Designing a small helical binder for a Plasmodiidae TRAPP subunit

The site on trafficking protein particle complex subunit 2-like protein from Plasmodiidae posed a mixed chemical problem. Exposed phenylalanines and leucines lay among aspartates and serines, beside an acidic loop and strand. Covering the greasy side chains meant also displacing water from polar groups, which would then need new partners.

Target sequence: MAIKSLCYLGEDDDILFFYSTEKSDELSSRFSVFAALDNLKKLTQSSEKKTEPYVGCIGVNLSLFSAYKNYAYVVKAIGLKIILTLDDSKNKYTDDMLKSIFLKLHQIYVDAVCNPFYADRLESDAFAKKIKKLIETS

Starting binder sequence: NNDDDDDEELKKEIKELYEYFEEKIKPYAPYLRSGKGYLKKKDELFALYEEYIKRIIELKERRKNQ

Predicted complex (target, then binder):
Amino acid sequence: MAIKSLCYLGEDDDILFFYSTEKSDELSSRFSVFAALDNLKKLTQSSEKKTEPYVGCIGVNLSLFSAYKNYAYVVKAIGLKIILTLDDSKNKYTDDMLKSIFLKLHQIYVDAVCNPFYADRLESDAFAKKIKKLIETS
Amino acid sequence: NNDDDDDEELKKEIKELYEYFEEKIKPYAPYLRSGKGYLKKKDELFALYEEYIKRIIELKERRKNQ
Repeated sequence: MAIKSLCYLGEDDDILFFYSTEKSDELSSRFSVFAALDNLKKLTQSSEKKTEPYVGCIGVNLSLFSAYKNYAYVVKAIGLKIILTLDDSKNKYTDDMLKSIFLKLHQIYVDAVCNPFYADRLESDAFAKKIKKLIETS
Repeated sequence: NNDDDDDEELKKEIKELYEYFEEKIKPYAPYLRSGKGYLKKKDELFALYEEYIKRIIELKERRKNQ
């Protein structure tokens, strides 16, 4: 499976949701996300133009995680960042495929936070099941 | 030529270094789970990461010289 982890982050870069396909490397996967956020800031800091939310692969301090690449999707209007970590050695995803995955991840987030019947929102079992199903079918 | 065996041994050694890195960052787990306070620990975490990267580079250089 090429997808190693998925992370939703809020405005202050607080983790809203974290999913890893392997439990044994959860802490280093979490660190990889924060390290990638430093690069994301640099890449978007000088941007004068609002571009699509899909940023793509983030140039990273994790270059020696060269088997794992972080991809970013940023929705500035709501302060949302989605980071997807891929095992590059299993290289099957194009940019168009990643854009499609991120659009689905974004919709799952919106459904969770805008539905008044989602008592636990991103902490719910329903949210986690939707994420797992999306990762397994991608 | 035993390229497949050499590749598997390299993967094993890299995995062992990665697991060592995981052990070294365990004291930082509260900061990595929430993100709160990460900025205060960032330099310590990057120092550990750069040591890990240095050992990966040394491992690959050793393999190149075989």

All structures and effects below came from computer prediction, and none was confirmed by experiment.

The 66-residue binder met the target with two helices and the loop between them. Its first helix lay against target D25, L27 and S28, its loop reached target R30 and I15, and its second helix covered target F31. Each mutant was made from, and compared with, the best design so far, here called the working design.

1. S34M with Y49M was predicted to be harmful. Binder S34, in the loop, had made a backbone hydrogen bond with target I15. Binder Y49, in the second helix, had rested on target F31 and hydrogen-bonded to the backbone of target L62, which a methionine side chain could hardly reproduce. The mutant could not be placed reliably, so its contacts were unknown.

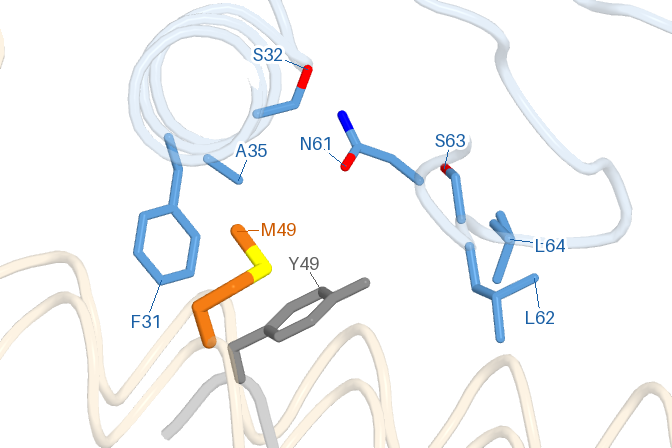
Y49M near target F31, N61 and L62, with the old side chain in gray, the new one in orange and target residues in blue. In every panel, a dashed line is a polar contact in that particular model; the discussion ignores those that don't recur across predictions.

2. With S34I and Y52F, predicted affinity decreased. Again no dependable binding arrangement emerged. Binder Y52, in the second helix, had no consistent contact to lose, which cast some suspicion on position 34. A larger hydrophobic residue may have disturbed the loop beside target I15, though neither serine replacement was tested alone.

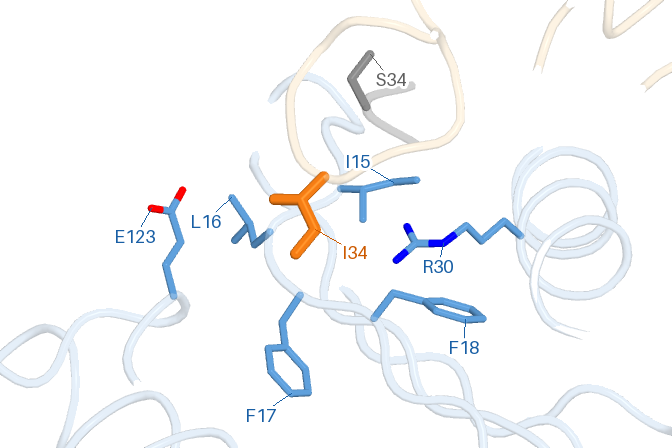
S34I near target I15, F17 and R30.

3. The single loop replacement R33T had a large positive predicted effect. Binder R33 had leaned on target R30 and bonded to it through its own backbone. T33 instead took over the backbone hydrogen bond with target I15 from binder S34. Binder G35 gained a backbone bond with target D12, S34 settled against target D14, and binder L32 exchanged target L27 for F34. The loop had apparently shifted into a better pairing with the target's strand edge. This became the working design.

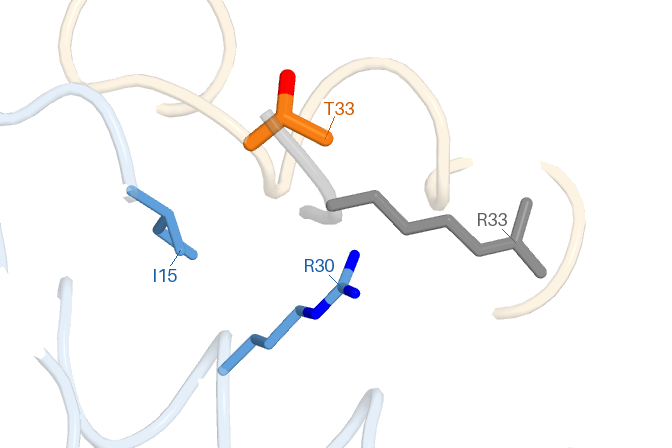
R33T with target I15 and R30.

4. F21L and G35H together lowered predicted affinity. In the first helix, binder F21 had covered target S28 and F31, whereas leucine only grazed S28. At the start of the second helix, H35 reached target F34, L37 and K41 and hydrogen-bonded to target D38, but kept only the D13 half of glycine's backbone bonds with target D12 and D13. The added contacts may not have repaid these losses.

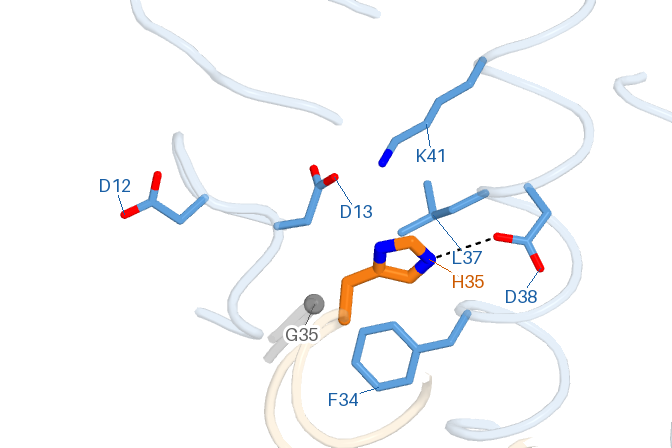
G35H among target D12, D13, F34, D38 and K41.

5. F21Y plus I25L, both in the first helix, was predicted to be helpful. Binder Y21 stayed on target S28 but lost firm contact with F31, while binder L25 touched target L27 and S28 just as isoleucine had. Binder L32 regained target L27. These small shifts did not clearly explain the gain, although leucine generally suits a helix better than isoleucine. Both replacements were carried forward.

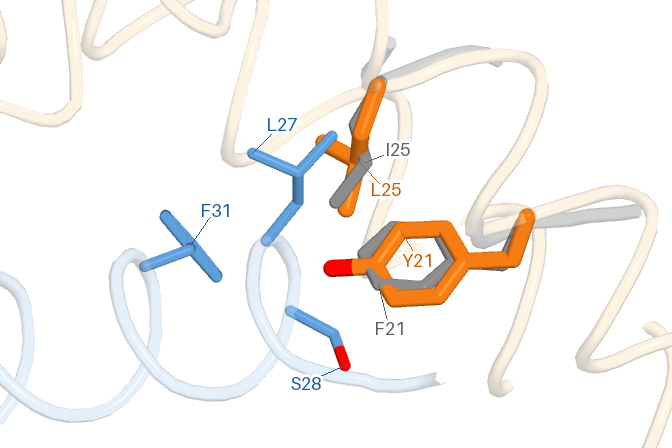
I25L and F21Y beside target L27, S28 and F31.

6. Predicted affinity increased with K11R, E22R, L39R and I53V. In the second helix, binder L39 had made no consistent contact, but R39 formed a salt bridge with target D12, despite lying near the positive target K41. In the first helix, R22 hydrogen-bonded to target S24 in place of glutamate's bonds to S28, and binder Y18 gained a bond to target D25. Binder R11 and V53 kept their predecessors' contacts with target F65 and L62, respectively. Extra positive charge plausibly suited this acidic surface, but no single replacement could be credited. All four entered the working design.

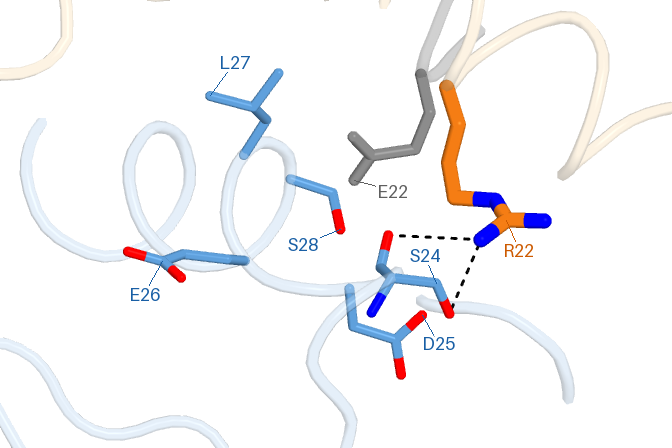
E22R beside target S24, D25 and S28.

7. F46V was predicted to be harmless, with no real gain either. In the second helix, valine still reached target F31 but no longer A35, and binder Y38 lost its hydrogen bond to target D38. The full aromatic ring at 46 therefore seemed dispensable. The working design kept phenylalanine.

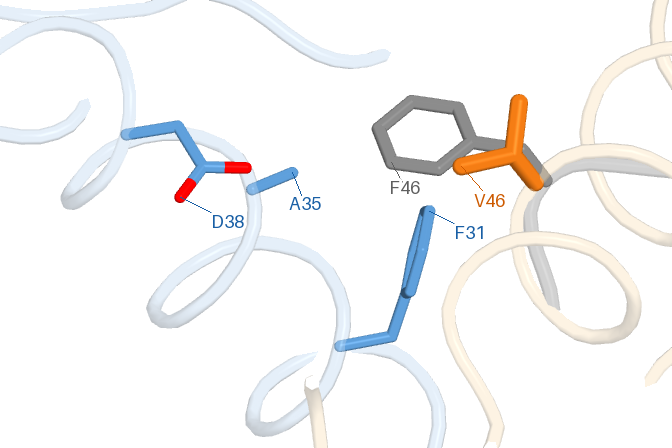
F46V near target F31, A35 and D38.

8. The predicted effect of K26E was neutral. Lysine and glutamate alike only brushed target L27 from the first helix, so the charge reversal probably fell too far toward the rim to matter. It was not adopted.

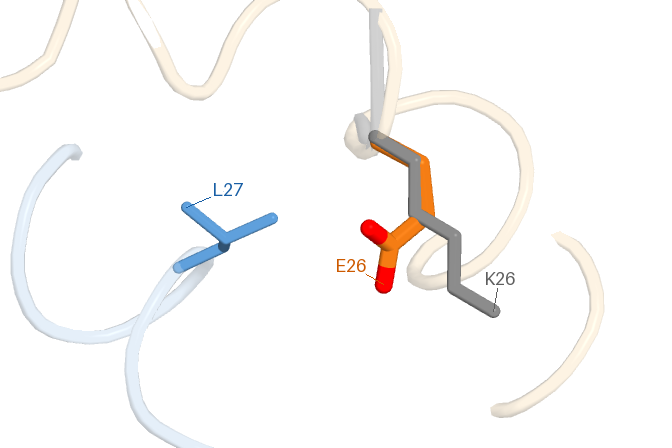
K26E beside target L27.

9. Combining R11D, L25V, L32Q and Y38K had a strongly negative predicted effect. No trustworthy complex was obtained, leaving only the old contacts to reason from. Binder L32 and Y38 had both covered target F31 and F34, a job poorly suited to polar glutamine and charged lysine. Binder R11 had touched target F65, and L25 had touched target L27 and S28. Losing hydrophobic cover was a likely cause, though the four replacements could not be separated.

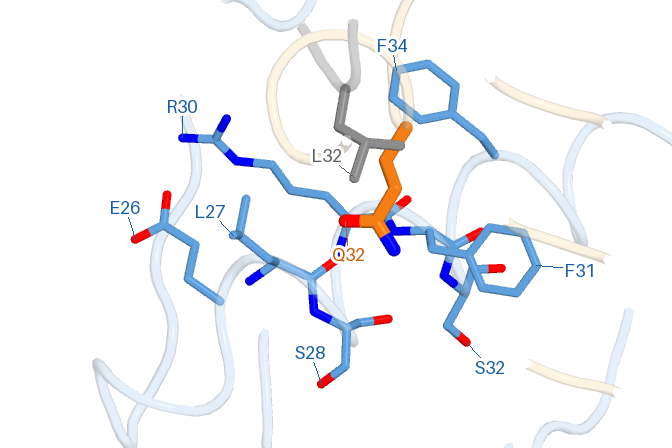
L32Q near target R30, F31 and F34, with the mutant laid onto the earlier design's pose.

10. K26E paired with I56V left predicted affinity about the same. Binder E26 now rested on target L27, while the shorter V56, in the second helix, lost steady contact with target L62. Both contacts appeared peripheral, and neither replacement was kept.

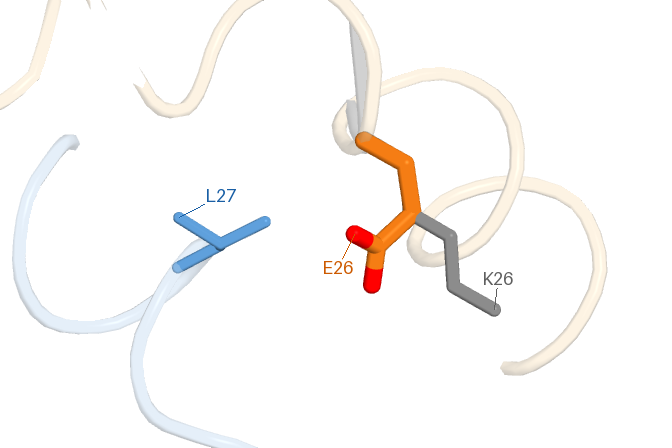
K26E with target L27.

11. I14Y, Y21L, L45I and Y49R were together predicted to be very harmful. Binder Y14 still touched target L64 and F65, and I45 still touched target F31, but L21 lost tyrosine's light contacts. Binder R49 kept target F31 while giving up N61, L62 and the hydrogen bond to the L62 backbone. Binder Y52 also let go of target L62 and S63. The second helix's loosened hold on that stretch offered the likeliest explanation.

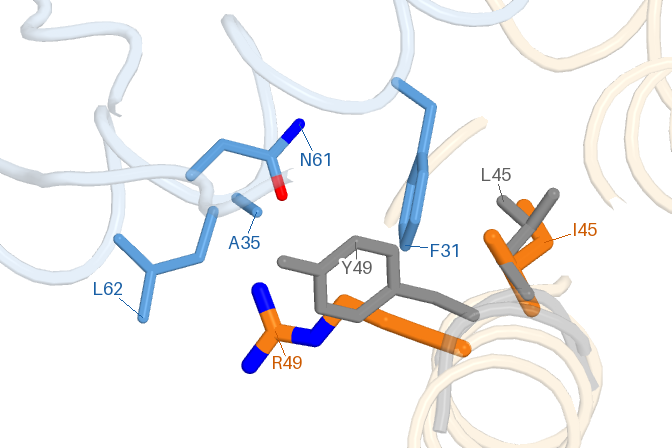
Y49R and L45I near target F31, N61 and L62.

12. Predicted affinity decreased sharply for L32V, T33W, S34Y and K42L. The mutant had no convincing placement on the target. Three replacements rebuilt the loop that had touched target F31, F34, I15 and D14, and two large aromatics may have been too much for it. In the second helix, K42L also removed the charge needed for a salt bridge with target D38.

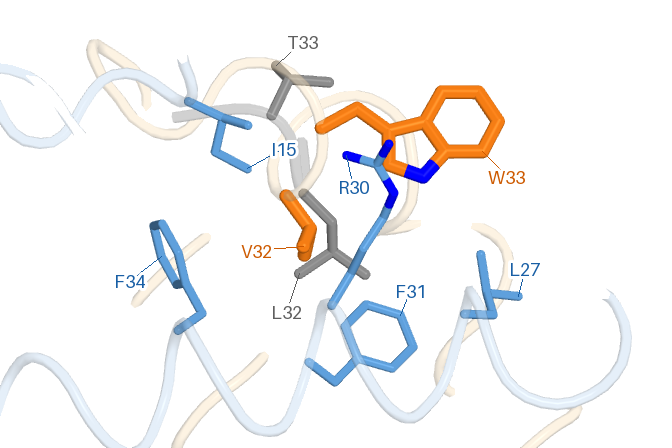
L32V and T33W near target I15, R30, F31 and F34.

13. For Y21L, R22L, G35D and Y38W, the predicted effect was large and negative. Binder D35 lost both of glycine's backbone bonds, having put a carboxylate where target D12 and D13 could repel it. Binder W38 touched target I15 and F34 but lost F31 and the hydrogen bond to target D38. Binder L22 could not keep arginine's bonds to target S24, and L21 made no lasting contact. Any of these could have contributed.

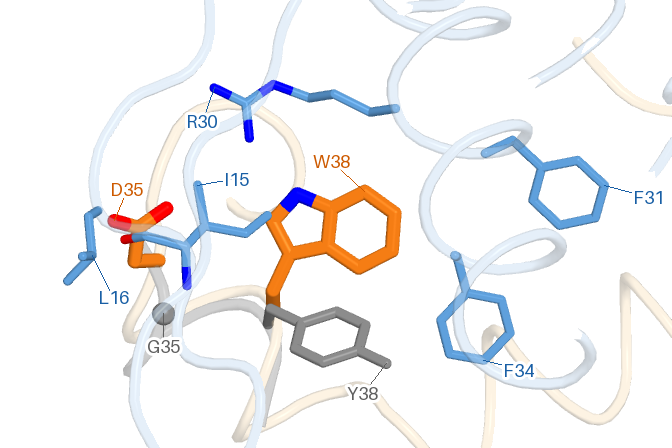
Y38W and G35D near target I15, F31 and F34, with the old binder laid onto the new pose.

14. The set R11K, Y18H, R22E and F46D was predicted to be harmless overall. Binder K11 stayed on target F65, and H18 retained the hydrogen bond to target D25, though not to S28. Binder E22 bonded to S28 instead, at the price of sitting near the like-charged target D25. Binder D46 scarcely reached target F31. Unless opposing effects cancelled, neither arginine was essential, and position 46 again looked tolerant. The working design was unchanged.

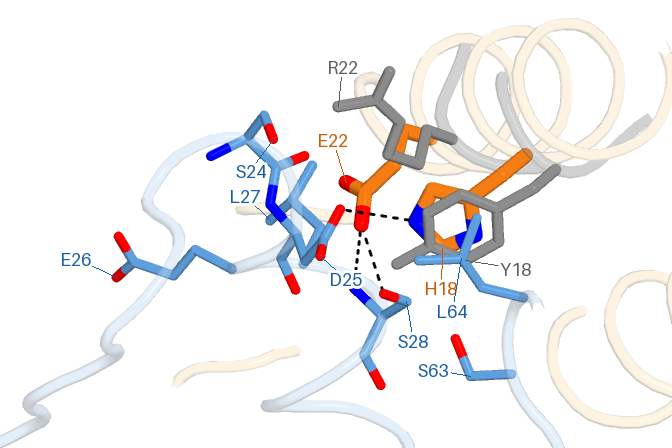
Y18H and R22E near target S24, D25, S28 and L64.

15. R11K, Y18F, G35A and R39Q decreased predicted affinity substantially. Without a hydroxyl, binder F18 made no hydrogen bonds to target D25 or S28, and K11 slipped off target F65. Binder A35 lost the backbone bond with target D12, while Q39 traded the D12 salt bridge for a hydrogen bond to target D38. Both links to D12 thus vanished together, which may have mattered as much as the missing hydroxyl.

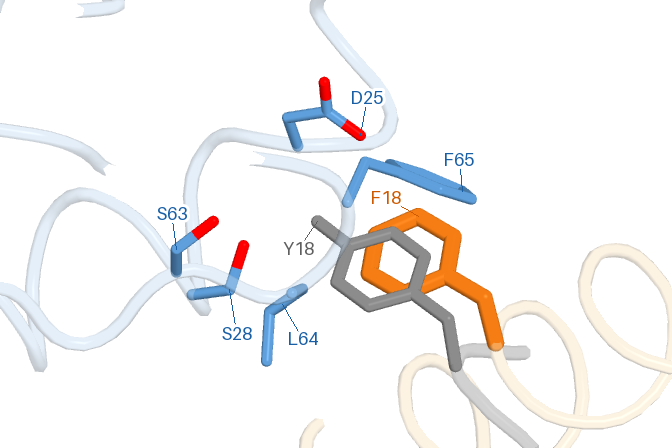
Y18F near target D25, S28, L64 and F65.

16. T33V alone was predicted to be very harmful. Valine has nearly threonine's shape, with a methyl replacing the hydroxyl, yet its backbone bonded to target R30 rather than I15, as the original arginine's had. Binder S34 lost target D14, and G35 lost its bond with target D12. Since the bond to I15 ran through the backbone, the hydroxyl probably acted indirectly, by favoring the loop shape that allowed it. Threonine stayed.

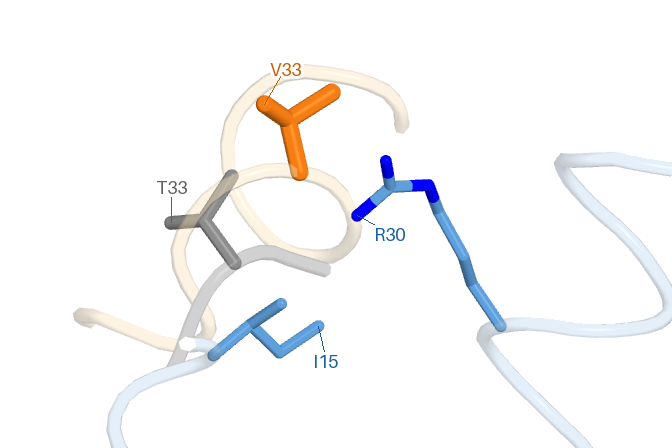
T33V with target I15 and R30.

The best design overall was mutant 6, carrying K11R, F21Y, E22R, I25L, R33T, L39R and I53V. Its interface was modelled with confidence, and its predicted affinity was far above that of the start.

Final binder sequence: NNDDDDDEELRKEIKELYEYYREKLKPYAPYLTSGKGYRKKKDELFALYEEYVKRIIELKERRKNQ

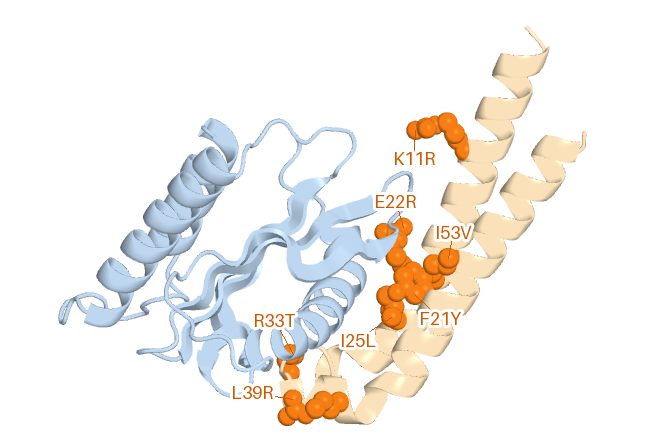
The final complex, with the target in pale blue, the binder in pale orange and side chains that differ from the start as orange spheres.

Above all, the predictions favored a binder loop paired backbone to backbone with target D12, D13 and I15. Threonine at binder position 33 had the clearest support, since both arginine and valine fared much worse. Serine at 34 and glycine at 35 also looked worth keeping, although larger residues there were only tried alongside other replacements.

With the same caveat, the predictions favored leucine at binder 32 and tyrosine at 38 over target F31 and F34, and tyrosine at 49 against the target L62 backbone. They leaned toward a hydrogen-bonding residue at binder 18 facing target D25, and positive side chains at 39 and 42 facing target D12 and D38. Binder positions 26, 46 and 56 tolerated change, as apparently did 11 and 22. The things to avoid were bulk in the loop, leucine at 21, an acid at 35, and polar substitutes for the residues at 32 and 38.